# Nanobody replacements at an acidic helical face of CheA

The site on the HPt domain of chemotaxis protein CheA from Rhizobium meliloti mixes many carboxylates with a few lysines and small leucine and alanine patches. A binder has to cover this helical surface while compensating for the water it strips from charged groups.

Target sequence: MDMNEIKEIFFQECEEQLAELESGLLKLNDGDRDPETVNAVFRAVHSIKGGAGAFGLDDLVSFAHVFETTLDCVRSNRLEPNQDVLKVMLRSADVLADLTNAA

Starting nanobody: QLQLVESGGGLVQAGGSMRLSCAASGTFDIGSMGWHRQAPGKQRELVAKIFGENTYYDDSVKGRFTISRDNTKNTVYLQMNSLKVEDTAVYYCAARPPKDTFNLYWGQGTQVTVSS

This is the structural model for those sequences.
């Protein structure tokens, strides 16, 4: 498998993870409090961060890390995913998508 | 190329109603769709978003605006009721196709003006 094929696989996975991220955030906004919903959102960001690191995409890694840390606070019940938090997270998902596209 | 075409904007008196439409064209299915608005001198803000059966509304429009989607036509609607002067803005349709989730595609915008 050459580097172009590996990179294509990374971006395909990122597309799937961004869709999972946005879907999960909207579920939380609709009142879903299943711990698996938050875990899925966290895993989506974590996967993007990990792949970005493998390709040296430093800006993406840095942003994804902050997003992941915030999601860990939600996952551990240190931050309530209220309307204000979810609004910021939806904006953050758009930033993550933009950084991924620029890479 | 995905193209988004908004329609339905115009002038309306406060307390009135208006329905915006956004039709997506091209060869791609649409993942998430939404509406943003930009008032004069303000930053563009997310108003409403729909992905699958789940929705988001900004607090300023909750209970007054309804987003809906016709997947058979790749069209999203924003029904706006009880309009206020503060709702005056250019409204932009936005979409994120499932096979191009890195790009948020924007329409050209449609002016909504609410007069008192």
């Amino acid at each position: 498998m050459d580097m172009n094929e590996i990179k294509e696989i990374f971006f395909q996975e990122c597309e799937e993870q961004l869709a999972e991220l946005e879907s999960g955030l909207l579920k939380l906004n609709d009142g879903d409090r299943d711990p698996e919903t938050v875990n899925a959102v966290f895993r989506a960001v974590h996967s993007i961060k990990g792949g970005a690191g493998a390709f040296g995409l430093d800006d993406l890694v840095s942003f994804a890390h902050v997003f992941e840390t915030t999601l860990d606070c939600v996952r551990s019940n240190r931050l309530e995913p209220n309307q204000d938090v979810l609004k910021v997270m939806l904006r953050s998902a758009d930033v993550l998508a933009d950084l991924t596209n620029a890479a | 190329q995905l193209q988004l075409v908004e329609s339905g904007g115009g002038l309306v008196q406060a307390g009135g109603s208006m329905r915006l439409s956004c039709a997506a064209s091209g060869t791609f299915d649409i993942g998430s769709m939404g509406w943003h608005r930009q008032a004069p001198g303000k930053q563009r803000e997310l108003v409403a978003k729909i992905f699958g059966e789940n929705t988001y509304y900004d607090d300023s429009v909750k209970g007054r605006f309804t987003i809906s989607r016709d997947n058979t036509k790749n069209t999203v609607y924003l029904q706006m009721n009880s309009l206020k002067v503060e709702d005056t803005a250019v409204y932009y349709c936005a979409a994120r196709p499932p096979k191009d989730t890195f790009n948020l595609y924007w329409g050209q915008g449609t002016q909504v003006t609410v007069s008192s």

Every structure and binding effect here is computed, not measured. Numbering is sequential along each chain and follows no antibody scheme. Target residues are labelled CheA; all others are the binder's. Each design is compared with the parent, the best design so far.

## D58→W

Tryptophan at CDR2 position 58 is expected to hurt. The aspartate forms a salt bridge with CheA K87, which a neutral indole cannot replace, and the variant has no reliable modelled placement.

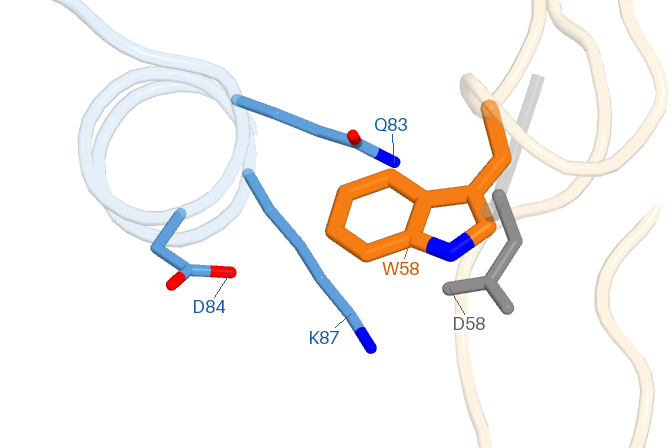
D58→W near CheA Q83, D84 and K87, with the old side chain gray, the new one orange and target residues blue. The close-ups each come from a single predicted structure, whose polar contacts are dashed; some don't hold up in repeat predictions, and the text doesn't count them.

## N54→Y/K99→E/T101→G/N103→L

Predicted affinity falls with these four replacements, and the binding mode becomes uncertain. In the parent, N54, T101 and N103 hydrogen-bond to CheA D30, E15 and N101, respectively. Removing those side chains, or adding an acid near CheA E15, could be responsible.

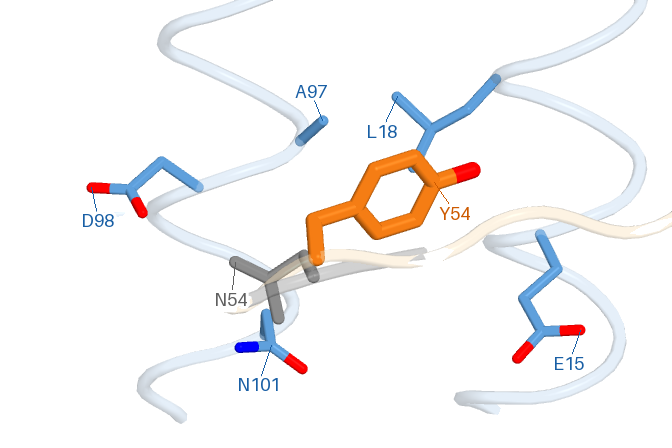
N54→Y, with the old binder overlaid on the new pose and CheA E15, L18 and N101 drawn.

## G52→R

Arginine at CDR2 position 52 brings a predicted gain and is carried forward. Glycine makes no steady contact, whereas arginine pairs with CheA E20 and both hydrogen-bonds to and rests against CheA S23. This apparently outweighs losing the salt bridge from K49 to CheA D94.

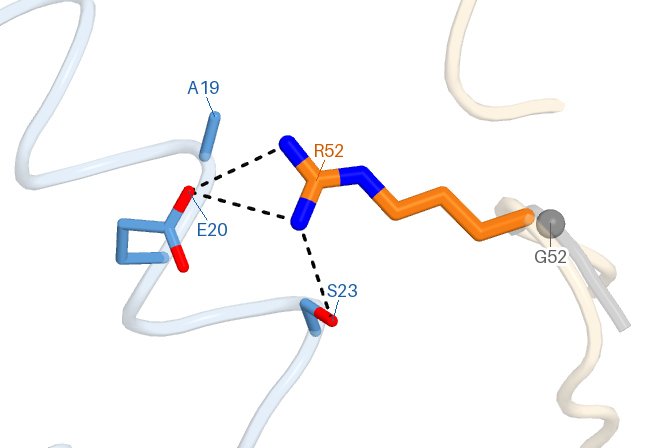
G52→R beside CheA A19, E20 and S23.

## L104→P

Proline at CDR3 position 104 gives a slight predicted loss, so the parent stays. Leucine grazes CheA D94, and proline grazes CheA D98. K49 regains its bridge while N103 loses its hydrogen bond, a mixed exchange with no clear cause for the result.

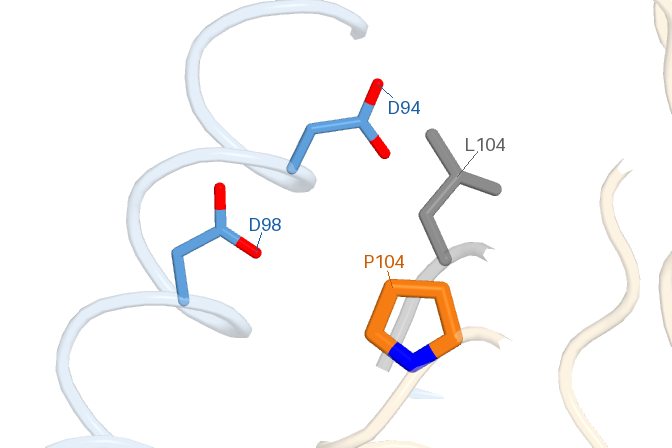
L104→P near CheA D94 and D98.

## P98→G/D100→R/F102→Y/L104→P

Together these CDR3 replacements raise predicted affinity and form the new parent. R100 makes a backbone hydrogen bond with CheA E15. Y102 keeps most of the phenylalanine's packing and adds a backbone hydrogen bond with CheA N101, while K49 again reaches CheA D94. G98 and P104 contribute little contact. Exchanging an acid for a base plausibly suits this surface, but no single replacement can take the credit.

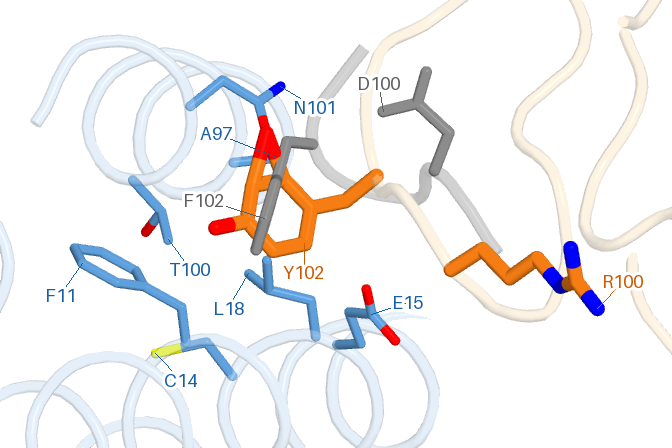
F102→Y and D100→R near CheA E15, L18 and N101.

## S32→L/Y56→T/Y57→S/T101→N

A large predicted loss follows this set, which spans all three CDRs and yields no dependable complex. Leucine cannot reproduce the hydrogen bond from S32 to CheA E22, and threonine lacks the ring that Y56 lays against CheA L90. Either may matter.

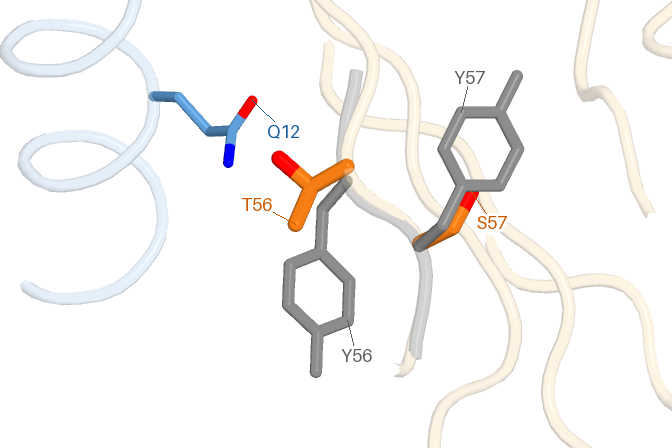
Y56→T and Y57→S, with the old binder overlaid on the new pose and CheA Q12 drawn.

## N54→Y

On its own, tyrosine at CDR2 position 54 is expected to hurt. It still lies against CheA L26, K27 and D30, but loses the hydrogen bond to that aspartate. F51 also shifts away from CheA A19 and E22, suggesting that the larger ring disturbs its neighbours.

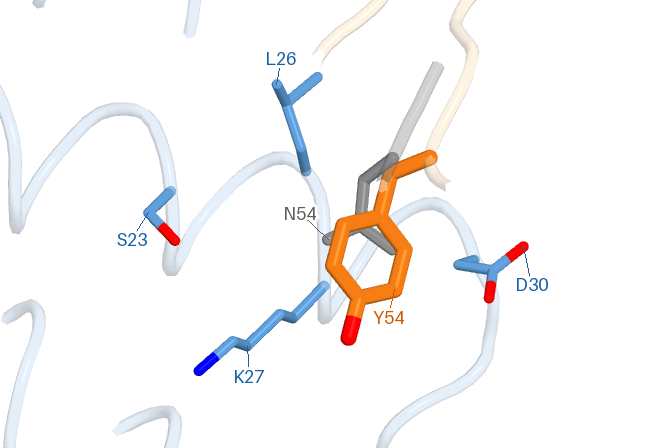
N54→Y beside CheA L26, K27 and D30.

## F51→N/K99→Y/T101→K/Y102→Q

Predicted affinity falls sharply with this combination. N51 hydrogen-bonds to CheA E22 and S23, and Y99 gains packing along the same helix, while K101 makes little contact. However, ring packing at 51 and 102 disappears, and R52 releases CheA E20 and S23. The new contacts seem unable to compensate.

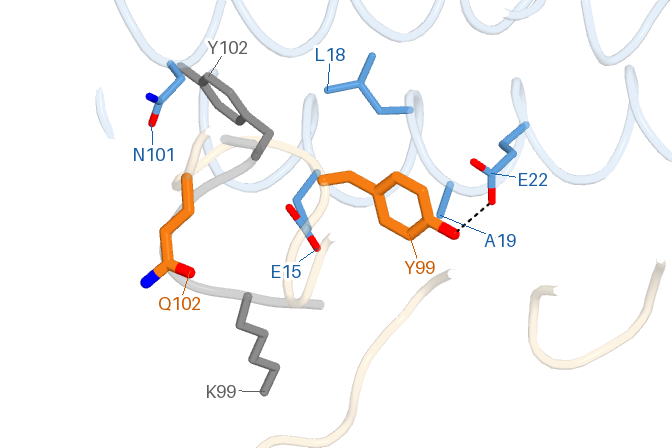
Y102→Q and K99→Y near CheA E15, L18 and E22, with the old binder overlaid on the new pose.

## F51→I/N54→S/Y102→F/N103→P

These replacements are expected to hurt badly, and the model cannot place the binder with confidence. They remove the ring lying on CheA A19, E22 and S23, along with the amides bonded to CheA D30 and N101. Their individual costs are unresolved.

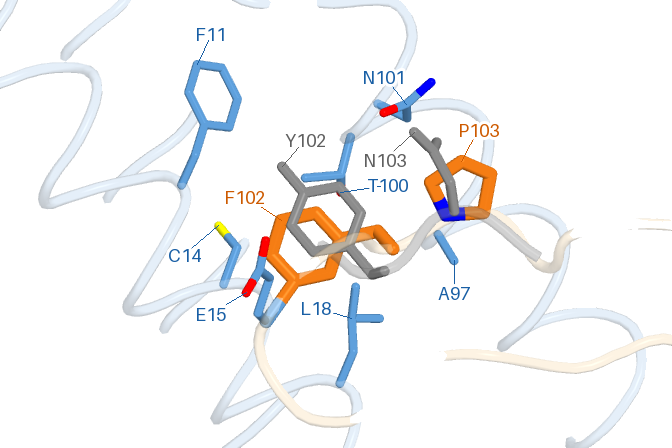
Y102→F and N103→P near CheA L18, T100 and N101.

## N103→I

Isoleucine at CDR3 position 103 leaves predicted affinity about level and is not kept. The hydrogen bond and packing with CheA N101 dwindle to a glancing contact. Gains elsewhere, including a salt bridge from R100 to CheA E16, may offset this.

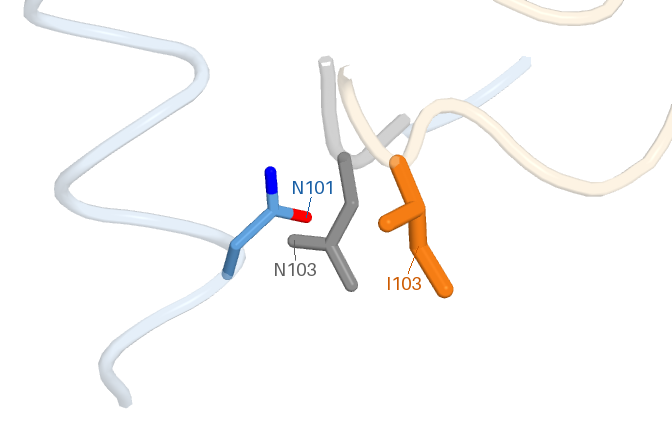
N103→I beside CheA N101.

## N54→R/R96→S/Y102→N/P104→L

This design shows a predicted loss. R54 pairs with CheA D30 and L104 meets CheA D94 and D98, but S96 gives up arginine's salt bridges to the latter two acids. N102 retains little of the ring's packing, and R52 disengages. The new charge pairs probably fail to repay these losses.

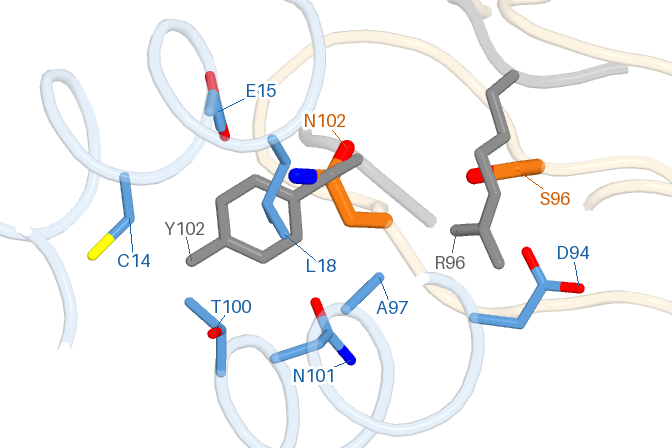
Y102→N and R96→S near CheA L18, D94 and N101.

## Y102→Q

With glutamine alone at 102, predicted affinity is essentially unchanged, and the parent stays. The backbone hydrogen bond with CheA N101 survives while the ring's packing is lost. The ring therefore seems dispensable here, perhaps because Y56 gains contacts with CheA N29 and Q83.

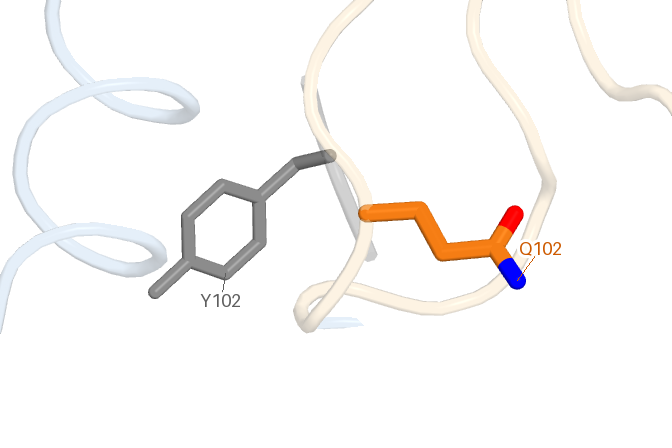
Y102→Q, with the old binder overlaid on the new pose.

## F51→Y

Adding a hydroxyl to this CDR2 ring lowers predicted affinity. Both rings contact CheA A19, E22 and S23, so the local contacts do not explain it. The cost may be indirect, since R52 and Y102 each lose some packing.

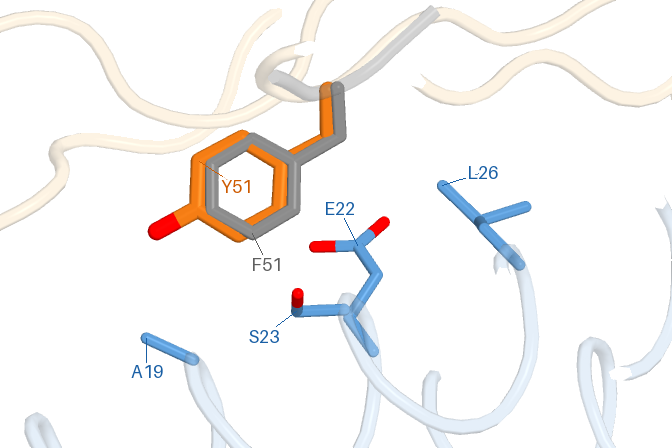
F51→Y beside CheA A19, E22, S23 and L26.

## Y56→D

Aspartate at CDR2 position 56 produces a large predicted loss, with no trustworthy pose. Tyrosine covers CheA L90, and a short, charged side chain is probably a poor partner for that nonpolar patch.

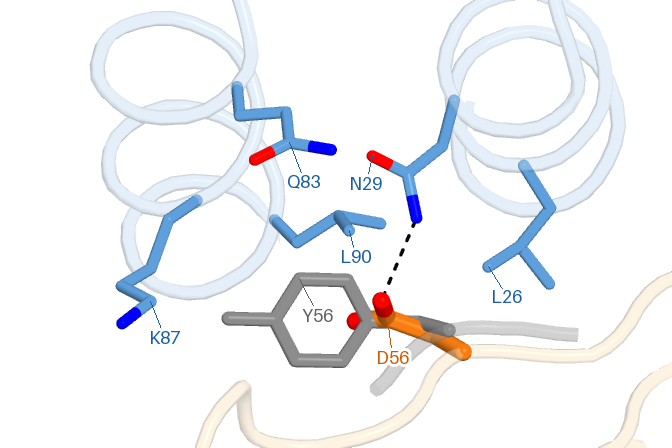
Y56→D near CheA Q83, K87 and L90.

## R52→K/N54→Y/Y56→F/R100→G

Predicted affinity drops steeply for this group, and the complex is poorly defined. Lysine keeps the charge that R52 offers CheA E20 but has less hydrogen-bonding capacity, and glycine may loosen the loop near CheA E15. N54→Y is already unfavourable alone, while the effect of Y56→F cannot be separated.

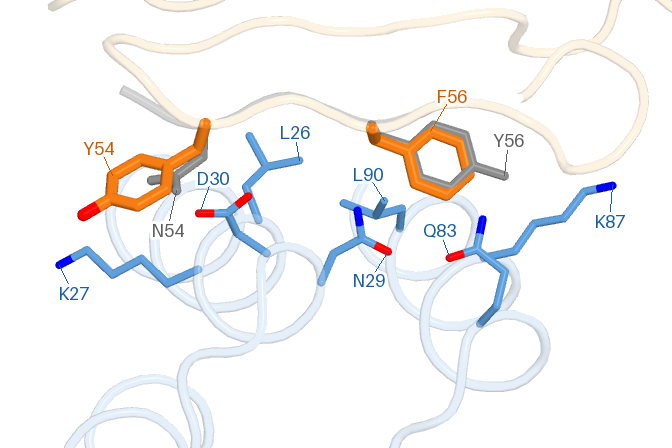
N54→Y and Y56→F near CheA L26, D30 and L90.

## N54→Y/T101→I/Y102→F/N103→L

These four replacements are predicted to make little difference and are not retained. I101 takes over the patch around CheA C14, E15 and L18 as F102 withdraws. That packing and a new bridge from E45 to CheA K87 may balance hydrogen bonds lost at 32, 52, 54 and 103.

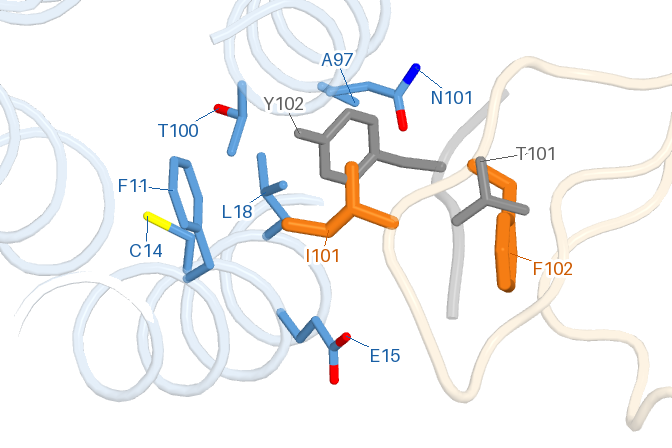
Y102→F and T101→I near CheA C14, E15 and L18, with the old binder overlaid on the new pose.

## T101→N

Asparagine at CDR3 position 101 is expected to help and is kept. Threonine only brushes CheA E15, whereas the new residue forms a backbone hydrogen bond with it. Y102 also leaves CheA T100 to touch CheA A19 and hydrogen-bond to CheA E22, so the gain may reflect a reseated loop.

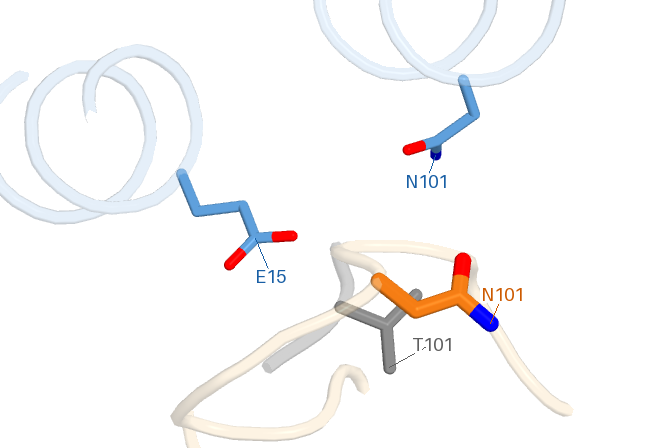
T101→N near CheA E15 and N101.

## G52→R/P98→G/D100→R/T101→N/F102→Y/L104→P

The best design overall carries these six replacements. Its predicted affinity is far above that of the starting nanobody, with moderate confidence in the modelled interface.

Final sequence: QLQLVESGGGLVQAGGSMRLSCAASGTFDIGSMGWHRQAPGKQRELVAKIFRENTYYDDSVKGRFTISRDNTKNTVYLQMNSLKVEDTAVYYCAARPGKRNYNPYWGQGTQVTVSS

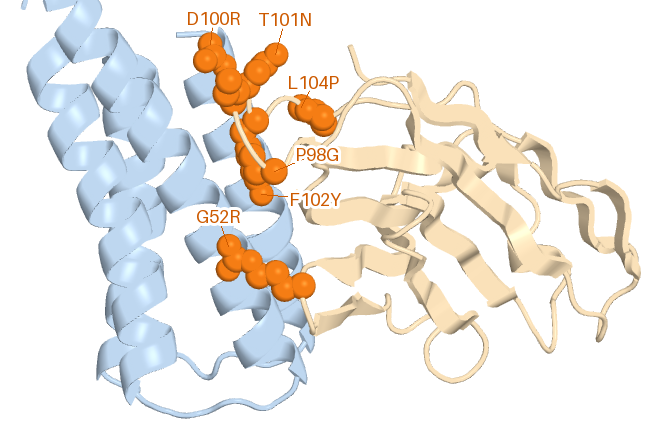
The final complex, with CheA pale blue, the binder pale orange and side chains that differ from the start as orange spheres.

## What this target wants from a binder

The predictions favor basic side chains facing specific acids: R52 at CheA E20, K49 at CheA E22 and D94, and R96 at CheA D94 and D98. Of these, only R52 has its benefit isolated. Position 58 appears to need the opposite charge to meet CheA K87.

CDR2 seems to carry much of the interface, with phenylalanine preferred at 51, a compact hydrogen-bonding amide at 54 and tyrosine over CheA L90 at 56. CDR3 looks more adaptable. Asparagine is favored at 101, where the loop makes a backbone hydrogen bond, while 102 tolerates glutamine and 103 tolerates isoleucine, at least alongside T101.

The models argue against tyrosine as a lone replacement at 51 or 54, aspartate at 56 and tryptophan at 58. They also discourage changing several established contacts at once, since even designs that gain new contacts this way can lose predicted affinity.